# Designing a minibinder against a SpoU-type methyltransferase

The target is a bacterial protein with a SpoU-type tRNA/rRNA methyltransferase domain. The site comprises several helices and an adjoining loop.

Target sequence: MKDIVLIAHNIRSTHNVGSLLRTAECLGVNDVYLTGYTPYPKIADDPRLPHLANKIHNQIAKTSLGAEQYLQIIANQSLSGCINVLKRRGYEIVGLEQTNDSIDILDFKPPKALALIVGNERYGIDNDTLKLCDKVIQIPMKGRKESLNVVQATAVALYGISYLKTTFSIPNKA

The starting binder has 65 residues and meets the site with two helices and their connecting loop: HRRFEGMSRRERLRELLKEAREQQRAAREGGGDDDSPEMTAAFDALLDEISRILAAERAEEEARR

Here is the predicted structure of the unmutated complex.
């Protein structure tokens, strides 16, 4: 069975964060890391001013539609720290980005445990973050005008990685 | 419906990508940006489609046993 973690790094829009949380919950991703300047819903011992934390939470909730209640959300932590913990737990770090060396998702062979990094709506994943990735995958494009929004790209990538594979066969007849 | 029956996972992924691009294009032609109601509806339709594909894949796996 595949174990997938989503890392949303430097997402700008609360609308997109809420949609990403709903995507993760819907597709069976239980752990979501919100890193960098990504807005995040209210957390325990929240370091933000209460009115700001409530405002951002309510903005995210408009598109998450309660999905955040069923997720383990990790926020207010450094990306490199999160990656180091995940690598020690055996996760392969995979960026979703178009690069010269990226692997077409149709040809990607996912490991049993991976953390998928998605980046800024406009700028994608920065080079320093890409250097921390074990692999980078891309969604094939028919033209430059047809690049997917980060939320759609994440949903398609999660499907291609997690839900397409039977992780092992158990020899029994049921 | 049953439009994904008989497809490999690779073929289903291609069809899903095609559908996502078509939905996004239609939403943007309606004047929507990434936060618009049109874009939200396109995204919801994509999640519904993925859910239907997963249900079909589970049914196929059960039928093979």
């Amino acid at each position: 069975m595949k174990d997938i973690v989503l890392i949303a790094h430097n997402i700008r829009s609360t609308h997109n964060v809420g949609s990403l949380l709903r995507t993760a919950e819907c597709l069976g991703v239980n752990d979501v890391y919100l890193t960098g300047y990504t807005p995040y819903p209210k957390i325990a011992d929240d370091p933000r001013l209460p009115h700001l934390a409530n405002k951002i939470h309510n903005q995210i909730a408009k598109t998450s539609l309660g999905a955040e209640q069923y997720l383990q959300i990790i926020a207010n932590q450094s990306l490199s720290g999160c990656i180091n913990v995940l690598k020690r737990r055996g996760y392969e770090i995979v960026g979703l980005e178009q690069t010269n060396d990226s692997i077409d998702i149709l040809d990607f062979k996912p490991p049993k445990a991976l953390a998928l990094i998605v980046g800024n709506e406009r700028y994608g994943i920065d080079n320093d973050t890409l250097k921390l990735c074990d692999k980078v995958i891309q969604i094939p494009m028919k033209g430059r005008k047809e690049s997917l929004n980060v939320v759609q790209a994440t949903a398609v990538a999660l499907y291609g990685i997690s839900y397409l594979k039977t992780t092992f066969s158990i020899p029994n007849k049921a | 419906h049953r439009r994904f029956e008989g497809m490999s996972r690779r073929e289903r992924l291609r069809e899903l990508l095609k559908e996502a691009r078509e939905q996004q294009r239609a939403a943007r032609e309606g004047g929507g940006d990434d936060d618009s109601p049109e874009m939200t509806a396109a995204f919801d339709a994509l999640l519904d489609e993925i859910s239907r594909i997963l249900a079909a894949e589970r049914a196929e796996e059960e039928a093979r046993r």

All structures and outcomes here are computed, so a change in binding is a prediction and never a measurement. Mutations are always in the binder. Each mutant is compared with the parent, the best design so far, and replaces it only by ranking higher.

## Across the two helices

How does Arg21Leu + Thr40Asn fare?

It ranks far lower, with no reliable binding pose. In the parent, Arg21 in helix 1 hydrogen-bonds to the backbone of target Pro140, and Thr40 in helix 2 to target His15. Leucine's side chain cannot form such a bond, but either mutation could be responsible.

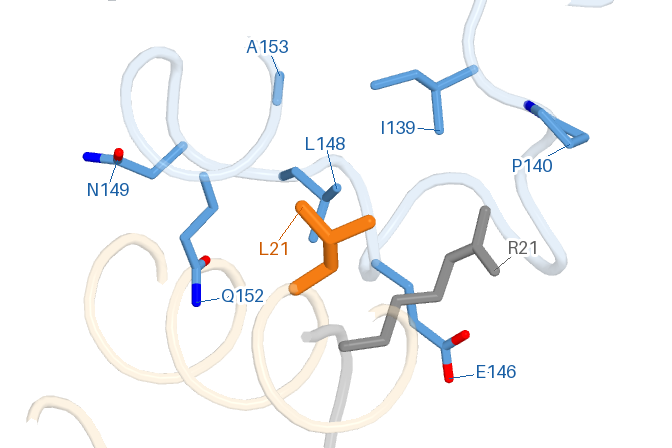
Arg21Leu overlaid on the parent's pose near target Pro140 and Leu148, with the old side chain gray, the new one orange and target residues blue. Dashes in these pictures mark polar contacts in a single prediction; the text goes by what most predictions agree on, which may be fewer bonds.

What happens with Leu54Ala + Glu57Pro?

This mutant ranks lower, and its placement is uncertain. Both original residues lie in helix 2 against target Tyr159, to which Glu57 also hydrogen-bonds. Alanine offers less packing surface and proline disrupts helices, so both may contribute.

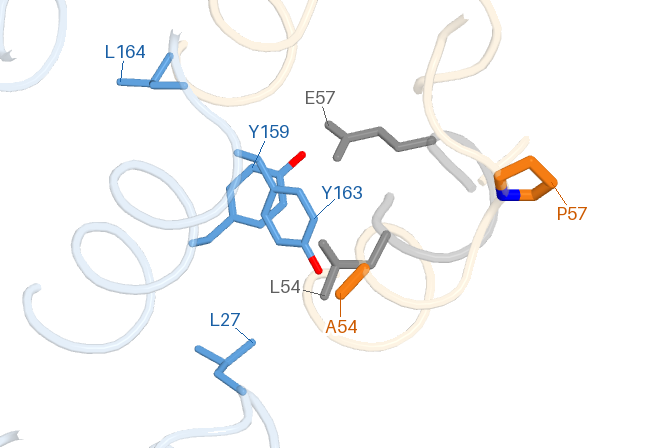
Leu54Ala + Glu57Pro near target Leu27, Tyr159 and Tyr163.

Where does Gln24Glu + Phe43Tyr + Leu46Glu land?

It ranks far lower and has no dependable pose. Gln24 in helix 1 hydrogen-bonds to the target backbone at Ser147 and Asn149, and glutamate lacks its donor group. In helix 2, Phe43 rests on target Ser19, Val151 and Gln152, and Leu46 on Gln152. Adding a hydroxyl and a charge to this packed face may also be costly.

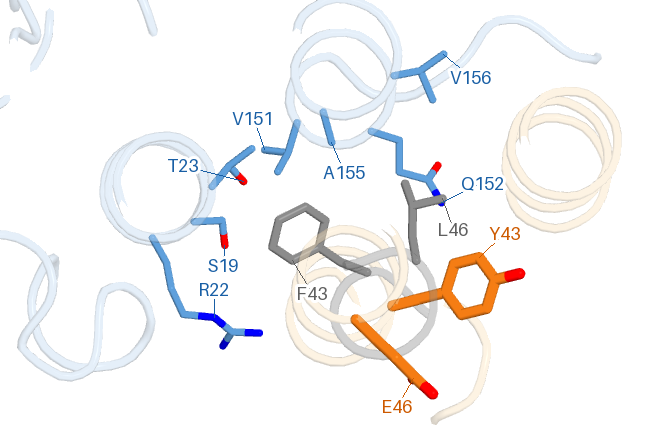
Phe43Tyr + Leu46Glu overlaid on the parent's pose near target Ser19, Val151 and Gln152.

## Along helix 2

What comes of Met39Tyr + Ile50Val?

The pair ranks far lower, without a convincing pose. Met39 only grazes target Asn149, whereas Ile50 nestles among target Leu27, Ala155 and Tyr159. Valine may underfill that hydrophobic patch, or tyrosine may crowd position 39.

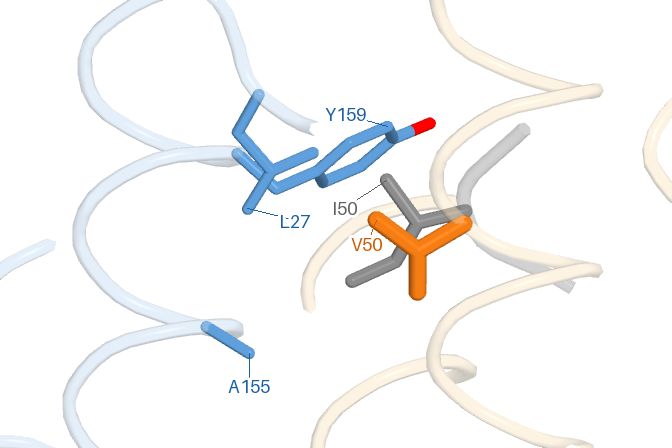
Ile50Val among target Leu27, Ala155 and Tyr159.

How does Leu54Ile compare?

It ranks higher and becomes the parent. Leucine lay against target Tyr159; isoleucine keeps that contact and also reaches Tyr163. The two side chains are equal in size, so the earlier branch point probably suits these aromatic rings better.

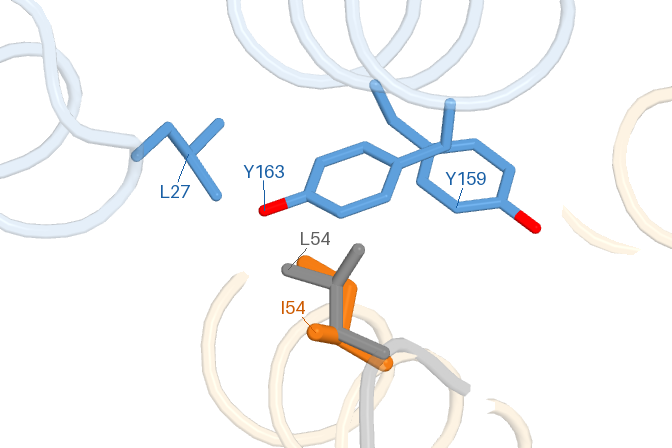
Leu54Ile beside target Tyr159 and Tyr163.

## The target's loop and the far end of helix 2

What does Arg21Tyr + Arg58Leu do?

The mutant ranks higher, and both mutations carry forward. Like the arginine, Tyr21 hydrogen-bonds to the backbone of target Pro140 and touches Leu148, but its broad ring also lies against Arg144 and Ser147. Binder Arg28 gains a salt bridge to target Glu146. Neither residue at 58 makes lasting contact, which points toward Tyr21 without isolating it.

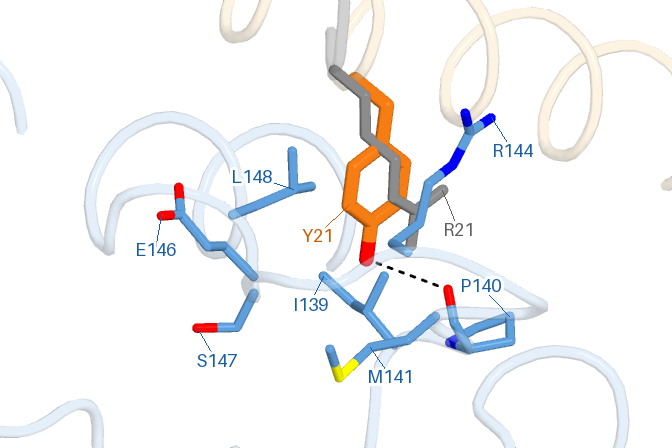
Arg21Tyr beside target Pro140, Arg144, Ser147 and Leu148.

## The connecting loop and its flanking helices

How does Arg9Pro + Asp35Glu + Ile50Thr turn out?

It ranks far lower, and no pose is trustworthy. Arg9, early in helix 1, leans on target Tyr163 and Leu164, while Asp35 in the loop hydrogen-bonds to target Ser13. Proline shortens one side chain, glutamate lengthens the other, and threonine brings polarity to Ile50's hydrophobic patch. Any of these could hurt.

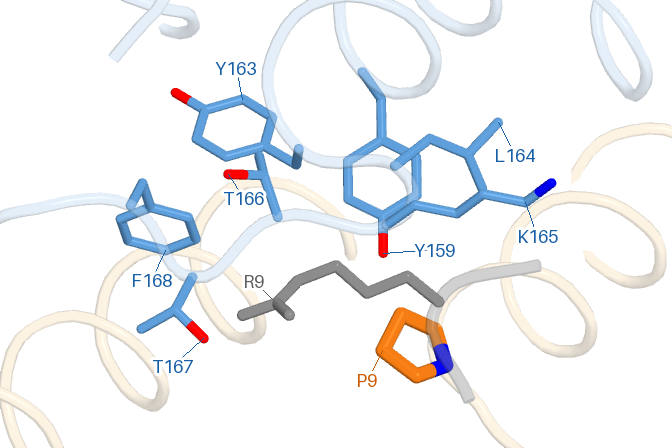
Arg9Pro overlaid on the parent's pose near target Tyr163 and Leu164.

What about Leu16Trp + Asp34Glu + Ile54Ser?

This combination ranks far lower, with its pose unresolved. Leu16 in helix 1 and Ile54 both touch target Tyr159, so tryptophan may crowd that ring while serine leaves it less covered. In the loop, longer glutamate may misplace Asp34's hydrogen bond to target Asn149.

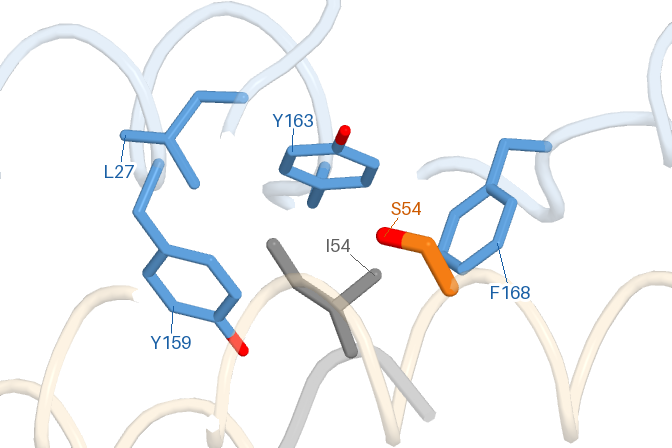
Ile54Ser overlaid on the parent's pose near target Tyr159 and Tyr163.

What is the effect of Asp34Pro + Thr40Asn?

The mutant ranks far lower and cannot be placed reliably. Proline cannot reproduce Asp34's side-chain hydrogen bond to target Asn149, and it stiffens the loop. Asparagine may also disturb Thr40's bond to target His15.

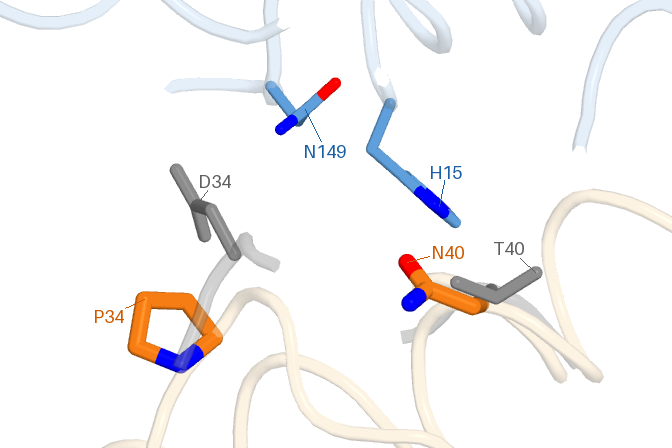
Asp34Pro + Thr40Asn near target Asn149 and His15.

## The middle of helix 2 and the start of helix 1

How does Ile50Thr fare alone?

It ranks far lower, again lacking a credible pose. Threonine is branched like isoleucine but smaller and polar, probably a poor match for target Leu27, Ala155 and Tyr159. This mutation alone could account for the earlier triple mutant that contained it.

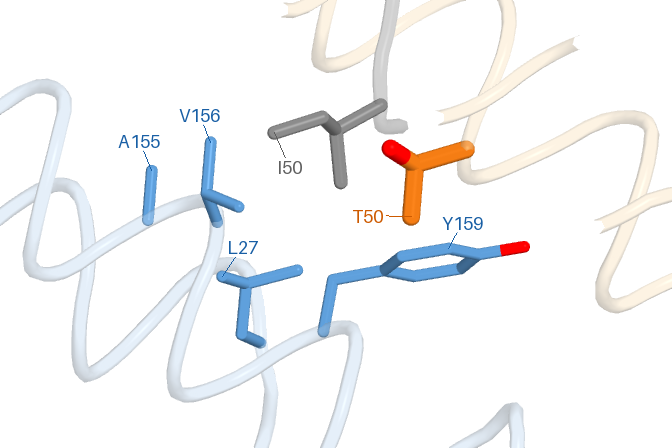
Ile50Thr among target Leu27, Ala155, Val156 and Tyr159.

What follows from Arg10His?

The design ranks far lower, and its pose becomes uncertain. Arg10 lies along target Leu106, hydrogen-bonds to its backbone and forms a salt bridge with Asp107. Histidine is shorter and mostly uncharged, so it probably cannot supply this combination.

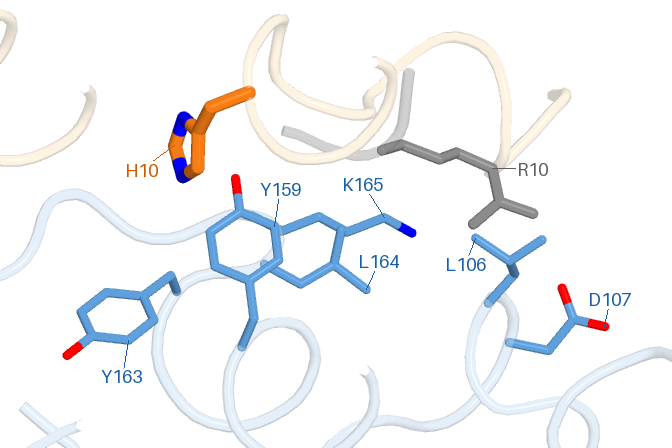
Arg10His overlaid on the parent's pose near target Leu106 and Asp107.

One turn along the helix, what does Arg14Phe do?

It ranks about level with the parent and is not kept. Arg14 only brushes target Leu106, while phenylalanine settles against target Lys142. Binder Phe43 also picks up target Asn149. Added contacts evidently need not improve predicted binding.

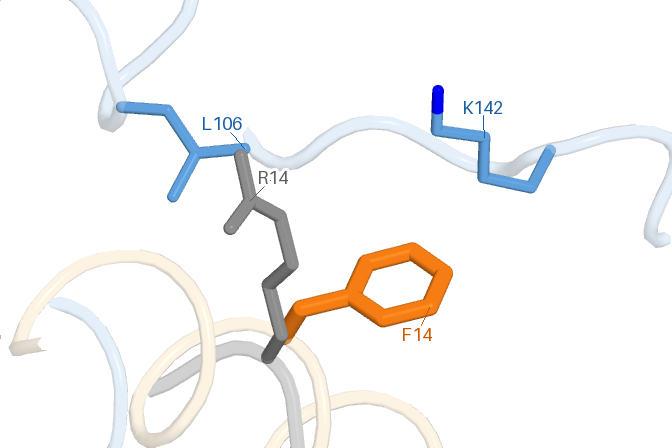
Arg14Phe near target Leu106 and Lys142.

## From the connecting loop to the helical faces

Where does Asp35Lys + Glu57Leu + Glu61Thr stand?

It ranks far lower, with no settled pose. Lysine reverses the charge at Asp35, the partner of target Ser13, and leucine cannot make Glu57's hydrogen bond to target Tyr159. Glu61, late in helix 2, scarcely reaches target Phe168, making it a less likely cause.

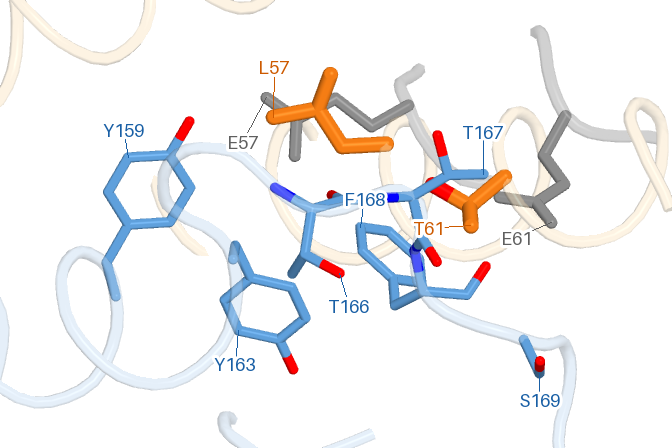
Glu57Leu + Glu61Thr overlaid on the parent's pose near target Tyr159 and Phe168.

How does Leu13Ala + Ala20Gly + Gln24Lys perform?

These helix 1 mutations together rank far lower and yield no firm pose. Leu13 fills space among target Leu106, Tyr159, Gly160 and Leu164, while Ala20 and Gln24 rest on target Leu148. Alanine and glycine remove packing surface, glycine tends to loosen helices, and lysine may not reproduce Gln24's bonds to the target backbone. Their separate effects are unknown.

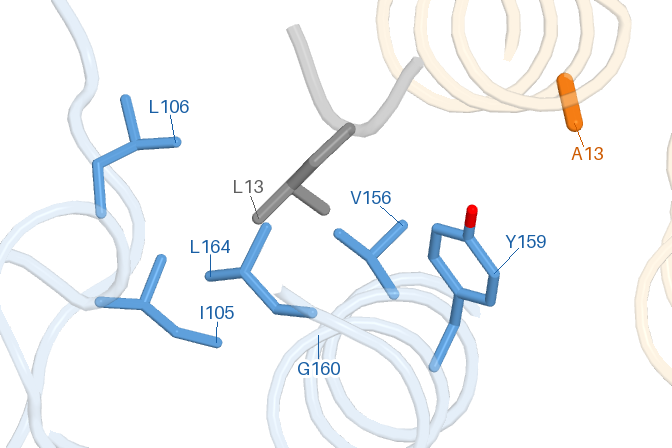
Leu13Ala overlaid on the parent's pose near target Leu106, Tyr159, Gly160 and Leu164.

## The edges of the interface and the helix 2 face

What happens with Leu58Tyr?

The ranking is essentially unchanged, and the parent stays. Neither side chain holds a contact with the target, consistent with this position lying outside the interface.

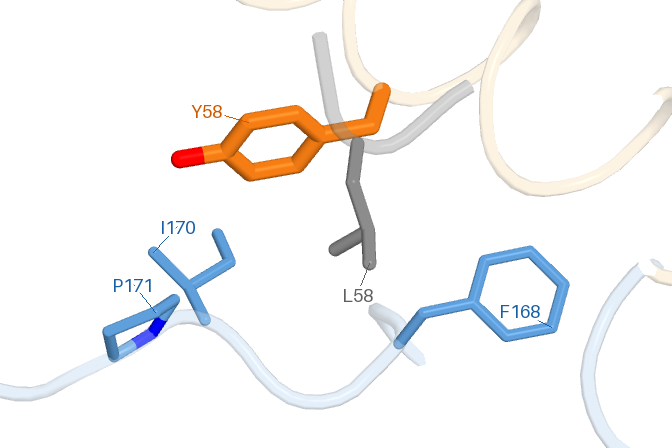
Leu58Tyr with target Phe168, Ile170 and Pro171.

What results from Arg14Glu + Ser51Leu + Leu58Ala?

This mutant ranks higher and becomes the parent. Ser51 in helix 2 hardly reached target Cys26, but the larger, hydrophobic leucine packs against it. Glu14 sits more fully on target Leu106 than arginine did, and binder Phe43 gains target Asn149. Ala58 stays out of contact. Leu51 is a plausible contributor, though it is not tested alone.

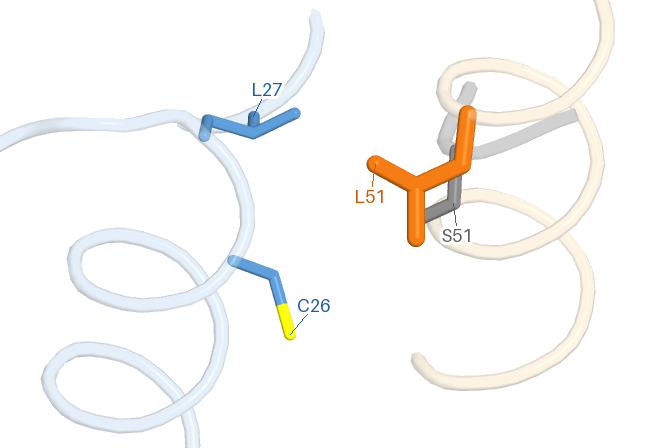
Ser51Leu beside target Cys26 and Leu27.

How does Thr40Asn + Phe43Gln + Arg65Gln compare?

It ranks lower. Asn40 still touches target His15 but loses threonine's hydrogen bond. Gln43 hydrogen-bonds to target Asn149 and keeps Val151, yet gives up the ring's packing on Ser19 and Gln152. In the binder's loop, Asp34 loses its bond to target Asn149, and Asp35 its packing on His15. Position 65, in the tail, makes no lasting contact either way. The new bond apparently does not repay these losses.

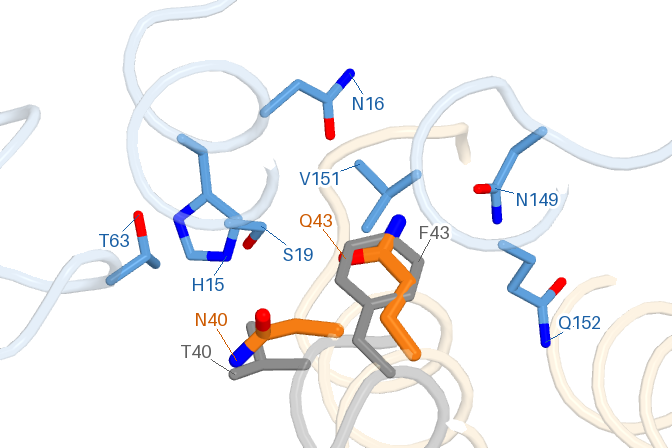
Thr40Asn + Phe43Gln near target His15, Ser19, Asn149, Val151 and Gln152.

## What the target wants

The best design is Arg14Glu + Arg21Tyr + Ser51Leu + Leu54Ile + Arg58Ala relative to the start. It ranks far higher than the starting binder, with a confidently predicted interface.

Final sequence: HRRFEGMSRRERLEELLKEAYEQQRAAREGGGDDDSPEMTAAFDALLDEILRIIAAEAAEEEARR

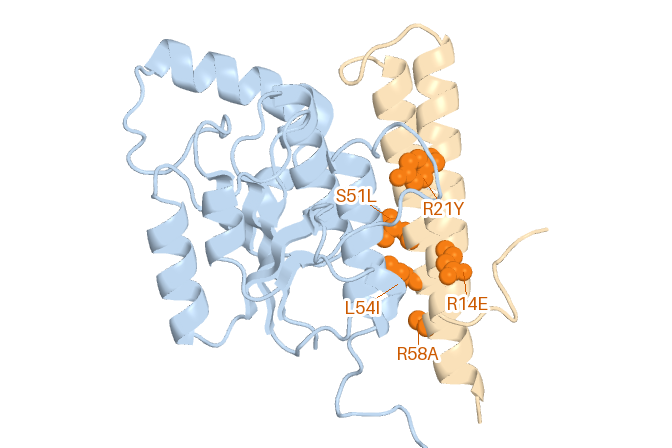
The final complex, with the target pale blue, the binder pale orange and side chains that differ from the start as orange spheres.

The predictions favor hydrophobic side chains around target Tyr159, supplied by binder Leu13, Leu16, Ile50, Ile53 and Ile54. Single mutations support isoleucine over threonine at 50 and over leucine at 54. Binder Leu47 and Leu51 extend this surface to target Cys26. Aromatic rings appear to suit binder position 43, against target Val151 and Gln152, and position 21, against target Arg144 and Leu148, though neither is tested alone.

Among polar residues, the clearest preference is for long, positive Arg10 beside target Asp107. The models also retain hydrogen bonds from binder Gln24 to the target's loop backbone, Asp34 to Asn149, Asp35 to Ser13, Thr40 to His15 and Glu57 to Tyr159. Salt bridges join binder Arg28 and Asp44 to target Glu146 and Arg22, respectively.

Binder positions 14 and 58 tolerate varied side chains. Elsewhere, the predictions argue against shortening Arg10 to histidine or making position 50 small and polar. On the weaker evidence of combined mutations, they also disfavor shrinking the other hydrophobic contacts, introducing proline at the interface, and altering the residues that supply those hydrogen bonds.